The target is a PaREP1 family protein from the Sulfolobaceae, and the sequence used here may be just one domain of it. The site is formed mostly by helices, with a few loop residues, and presents many lysines and arginines alongside aromatic side chains.

Target sequence: MPIRDEQTYAKMSYNDFKVAFERLKRGELKLSAWRAYKSLRRMLQSLAMKYDLHRKDTPCAVPKNCMIRVAEELEKYYNGITEMTREALRLFDEWKENYARREDIIKLLKELRFEWISSHLTKEEMNEIEEIKKELENL

Starting nanobody (VHH) sequence: EVQLVESGGGLVQTGGSLRLSCTASGSISGFGFMGWYRQVPGTQYELVAGIVIKEGPDYEDSVKGRFTISRDNAKNTLYLQMNSLKPEDTGMYYCAGESDFWPRESWGQGTQVTVSS

Residues are numbered sequentially along each chain, not by an antibody scheme. All structures and binding effects below are computed, and only experiments could confirm them. Each variant is compared with the parent sequence, the best design so far. The first parent is the starting nanobody, which cannot be placed reliably on the target.

What do I53K and D58H in CDR2 do together with R104K in CDR3?

Prediction: The calculation disfavors this variant. Neither it nor the parent has a dependable pose, so no contacts explain the result.

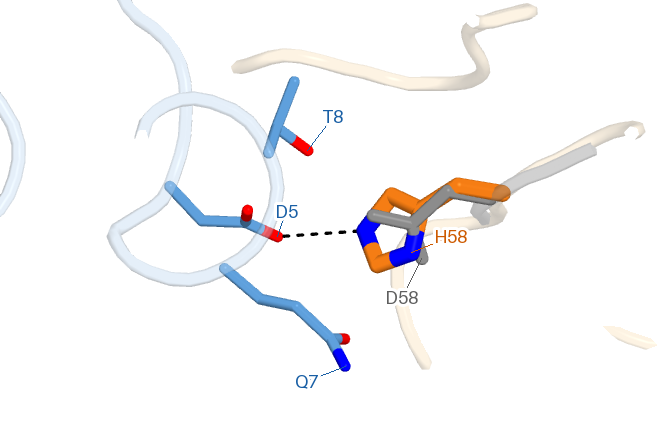
D58H near target D5, Q7 and T8, with the old binder overlaid on the new pose; close-ups show old side chains in gray, new ones in orange and target residues in blue. The close-ups each come from a single predicted structure, whose polar contacts are dashed; the discussion ignores those that don't recur across predictions.

How does the nanobody respond to F33Y in CDR1, E55Y in CDR2 and E105L in CDR3?

Prediction: Predicted affinity falls. Two acidic side chains are removed, but the placement remains uncertain and no single replacement can be blamed.

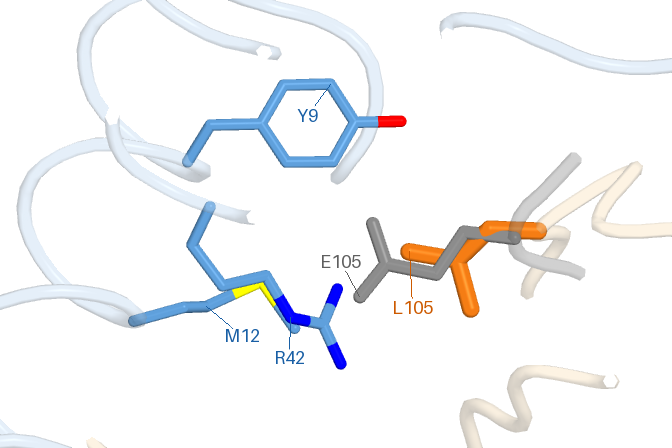
E105L near target Y9, M12 and R42, with the old binder overlaid on the new pose.

What happens with D58Y alone?

Prediction: It is predicted to be harmful. An aromatic ring replaces a small acid in CDR2, and the binder still finds no settled position.

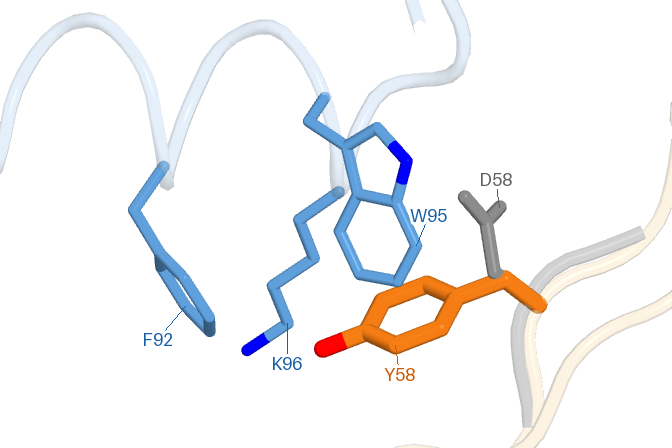
D58Y near target F92, W95 and K96, with the old binder overlaid on the new pose.

What is the effect of K54I in CDR2?

Prediction: The variant is inferior to the parent. It trades a flexible, charged side chain for a branched hydrophobic one, with no trustworthy contacts to interpret.

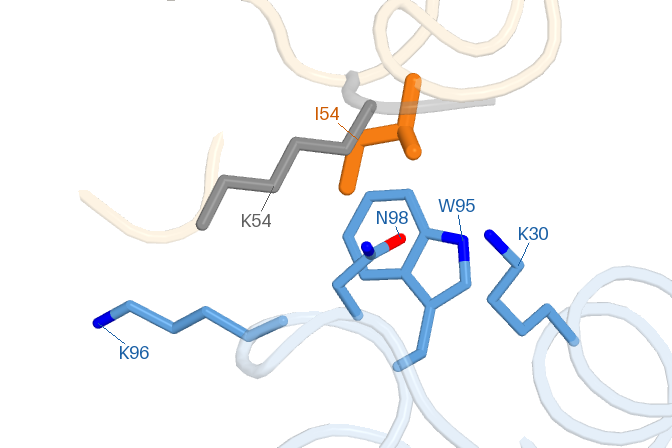
K54I with target K30, W95, K96 and N98.

How does D58I compare?

Prediction: This replacement is disfavored, and the pose stays unresolved. Every variant so far that removes D58 does worse, which may mean its negative charge suits this basic site.

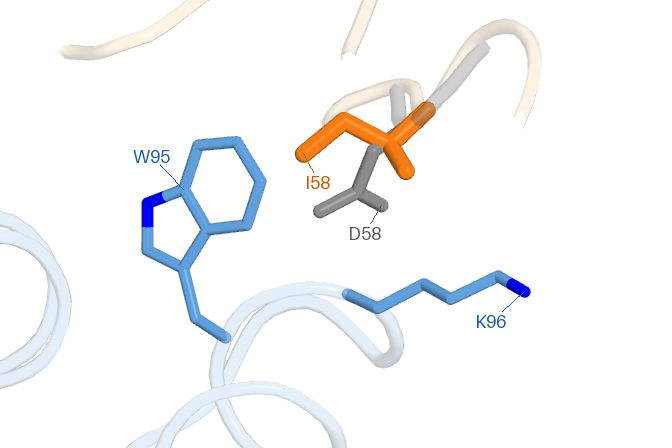
D58I near target W95 and K96, with the old binder overlaid on the new pose.

What does R104N do in CDR3?

Prediction: The modelled interface improves greatly. A credible pose emerges, with N104 resting against target C60. Removing a long, positive side chain plausibly eases the approach to a basic surface. R104N enters the parent sequence.

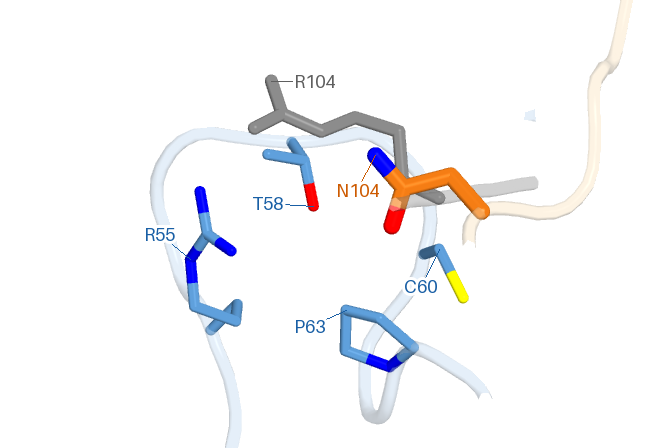
R104N with target R55, T58, C60 and P63.

What follows from Y59F in CDR2?

Prediction: It is predicted to be harmless, with no clear gain. Y59 grazes target R23, while F59 hydrogen-bonds to it through the backbone, which needs no ring hydroxyl. Binder Y45 gains packing on target I3, and binder G108 loses a backbone hydrogen bond to target M1. The parent is retained.

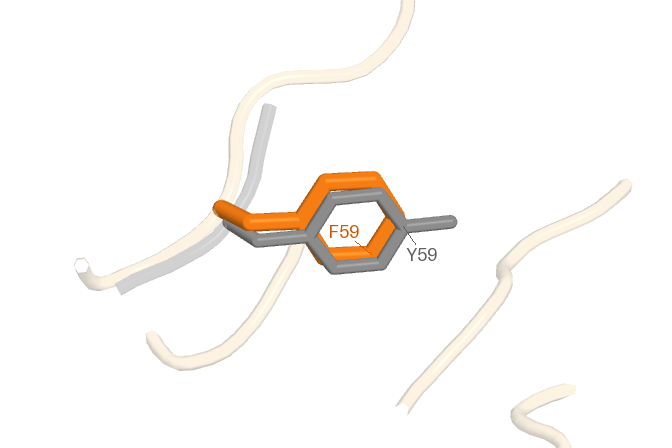
Y59F, with no target residue near enough to draw.

How does K54Q fare?

Prediction: Predicted affinity falls sharply. K54 lies against target N98, and with glutamine the binder can no longer be placed reliably. Isoleucine also did worse here, but that modest contact does not explain so large an effect.

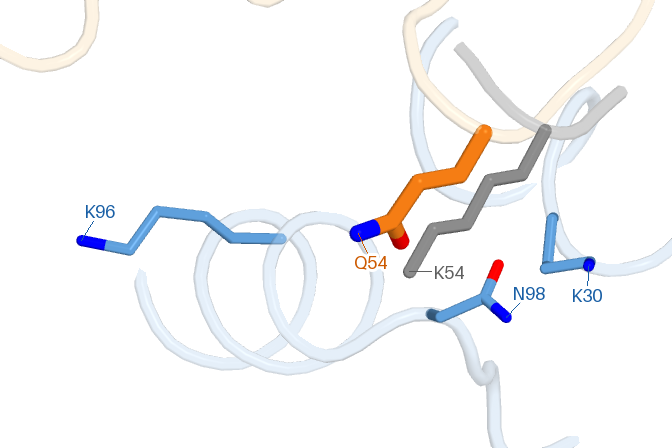
K54Q with target K30, K96 and N98.

What about F33Q in CDR1 combined with E98Q in CDR3?

Prediction: The modelled interface deteriorates severely, leaving no dependable pose. In the parent, F33 packs against target W34. E98 contacts target W34 and Y37, hydrogen-bonds to the latter, and forms salt bridges with K38 and R41. Neutralizing that acid is a likely cause, though the replacements are not separated here.

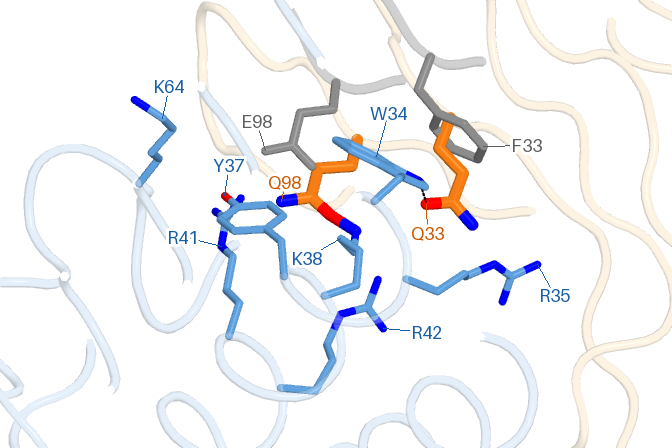
E98Q and F33Q with target W34, R35, Y37, K38, R41, R42 and K64.

What comes of G30A and G32N in CDR1 plus G56S in CDR2?

Prediction: The calculation favors this variant. G32 only brushes target W95, whereas N32 has a side chain to lay against it. Positions 30 and 56 make no lasting contact before or after. Binder Y45 gains packing on target I3, and binder D100 gains a salt bridge to target K64 and packing on F92. The credit cannot be divided, and all three replacements are carried forward.

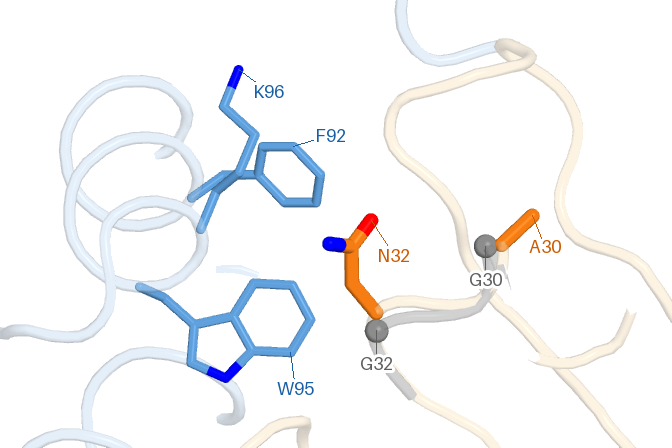
G32N and G30A with target F92, W95 and K96.

What changes with F31I in CDR1 and E55D in CDR2?

Prediction: Predicted affinity rises. Neither residue at 31 steadily touches the target. E55 packs against target K30 and forms a salt bridge with it; the shorter D55 lacks that bridge but contacts both K30 and L31.

Elsewhere, binder N32 gains a hydrogen bond to target K96, D58 a salt bridge to target R35, and Y45 packing on target P2. Binder E98 loses its contacts with target Y37, and D100 its bridge to target K64. The benefit may come from this wider resettling, and both replacements join the parent.

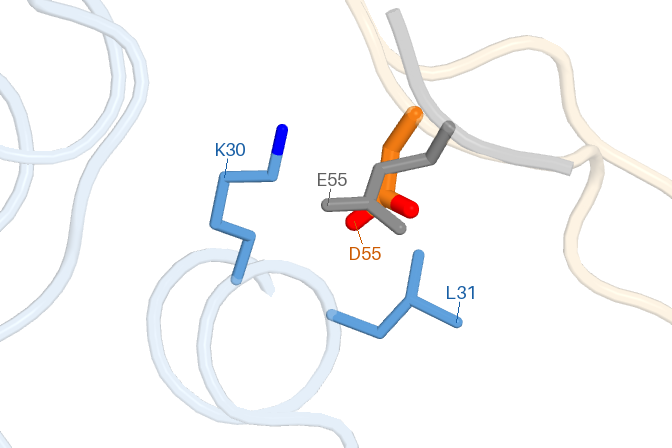
E55D with target K30 and L31.

What results from D58S in CDR2 with D100L and E105D in CDR3?

Prediction: This combination is strongly disfavored, and the pose becomes unreliable. In the parent, D58 pairs with target R23 and R35 and rests on L31, D100 pairs with K96, and E105 pairs with K38 and R42 while touching C60. Removing two of these acids and shortening the third probably disrupts the salt bridges, though their separate shares are unknown.

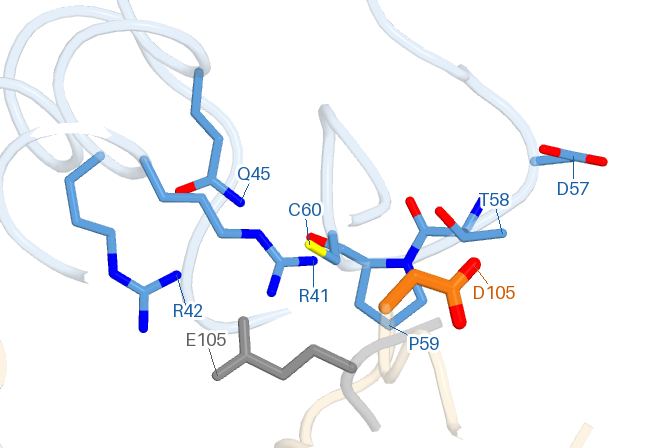
E105D overlaid on the parent's pose, with target R41, R42, Q45, D57, T58, P59 and C60.

How does F33Q behave when paired with S56Y in CDR2?

Prediction: Predicted affinity is essentially unchanged. Q33 keeps phenylalanine's packing on target W34 and adds a hydrogen bond to it. S56 skims target L31, and Y56 merely skims K30. Binder N104 loses its packing on target C60. Tolerance of Q33 here suggests that E98Q drove the earlier loss, although the parent has changed since. Neither replacement is kept.

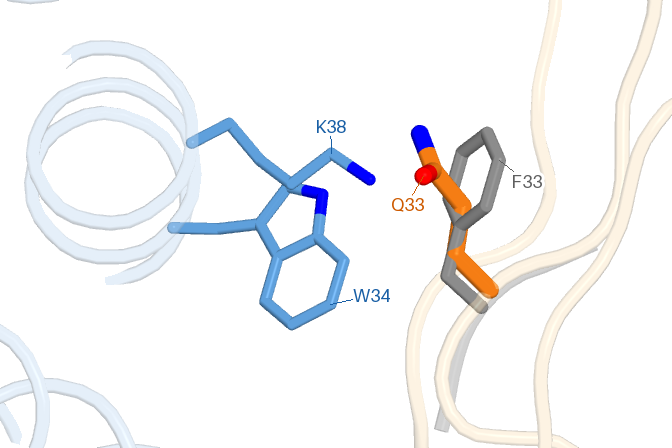
F33Q with target W34 and K38.

What is the effect of F33Y in CDR1 alongside N104I and E105L in CDR3?

Prediction: The variant is far inferior, with no convincing placement. In the parent, F33 rests on target W34, and N104 hydrogen-bonds to target T58 and nestles against T58, C60 and P63. E105 bridges to target K38 and R42. Isoleucine and leucine side chains cannot make those polar interactions, a plausible explanation that this combination cannot confirm.

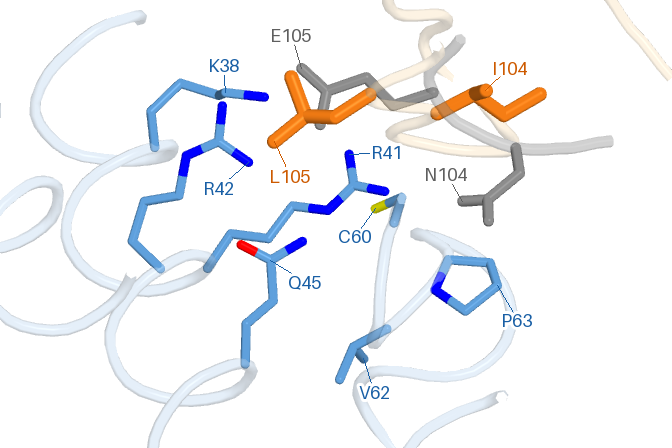
E105L and N104I overlaid on the parent's pose, with target K38, R41, R42, Q45, C60, V62 and P63.

What do E98D and N104D do together in CDR3?

Prediction: The calculation is roughly indifferent. The shorter D98 hardly reaches target K38 and R41, giving up the salt bridges and W34 packing of E98. D104 keeps the hydrogen bond to target T58 and packing on C60 and P63, and adds salt bridges to R41 and R55. Gain and loss may cancel, and the parent stays.

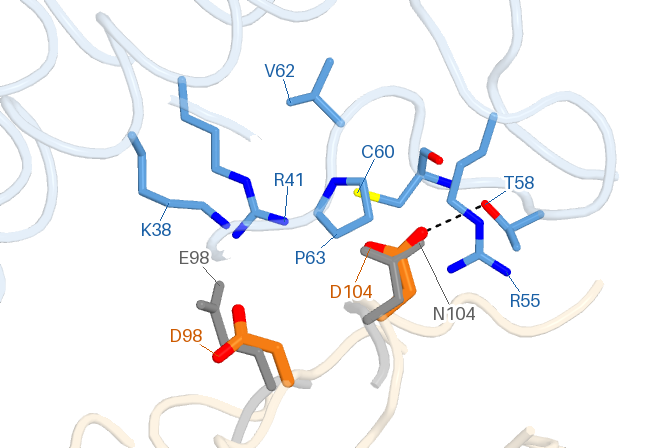
N104D and E98D with target K38, R41, R55, T58, C60, V62 and P63.

What happens with I53G in CDR2?

Prediction: It is predicted to be helpful. I53 packs on target W95, which G53 scarcely touches, but binder N32 gains packing on target W34. Removing bulk may let the neighboring CDR1 settle against the tryptophans. I53G is carried forward.

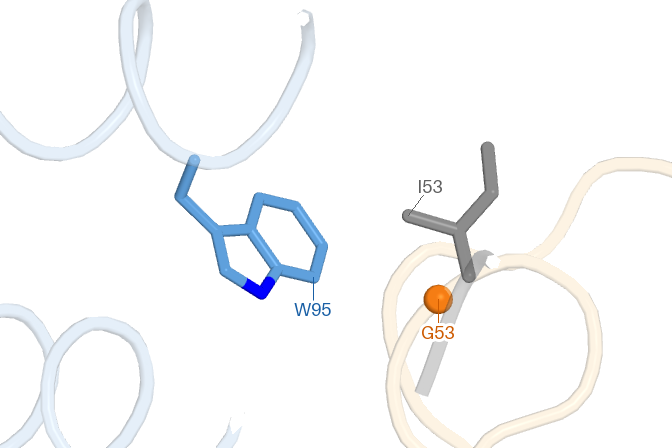
I53G with target W95.

How does P57F in CDR2 compare?

Prediction: The modelled interface is about the same. Proline and phenylalanine both make only glancing contact with target L31, so the larger ring finds little to pack against. It is not adopted.

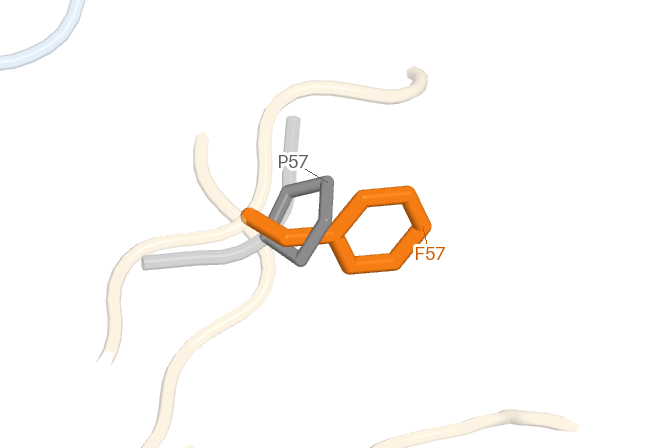
P57F, with no target residue close enough to show.

The best design overall carries G30A, F31I, G32N, I53G, E55D, G56S and R104N. It is strongly favored over the start, and its interface is predicted with confidence.

Final sequence: EVQLVESGGGLVQTGGSLRLSCTASGSISAINFMGWYRQVPGTQYELVAGIVGKDSPDYEDSVKGRFTISRDNAKNTLYLQMNSLKPEDTGMYYCAGESDFWPNESWGQGTQVTVSS

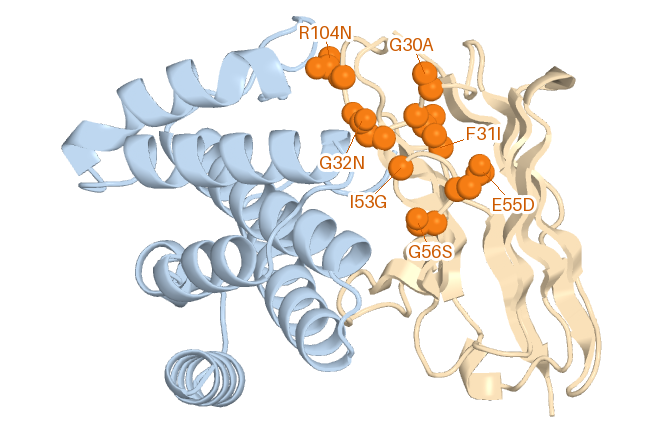
The final complex, with the target pale blue, the binder pale orange and side chains that differ from the start as orange spheres.

For this target, the predictions favor acids that reach its basic residues: binder D58 to target R23 and R35, E98 to K38 and R41, D100 to K96, and E105 to K38 and R42. They also favor close packing around target W34, F92 and W95, supplied by a compact polar N32, by V52, and by phenylalanine or glutamine at 33, with glycine preferred to isoleucine at 53. Position 104 suits a short polar side chain, although N104 is not among the final model's main contacts.

The framework contributes too, though no variant tests it. Binder Y37 and W107 pack on target M12, Y45 on T8 and L47 on R35, while Q44 hydrogen-bonds to E125. Binder D61 pairs with target R26, which also has the like charge of binder K64 nearby.

The calculations argue against arginine at 104, against stripping the interface acids and against replacing K54 with glutamine or isoleucine. Larger rings at 56 or 57 offer no predicted advantage.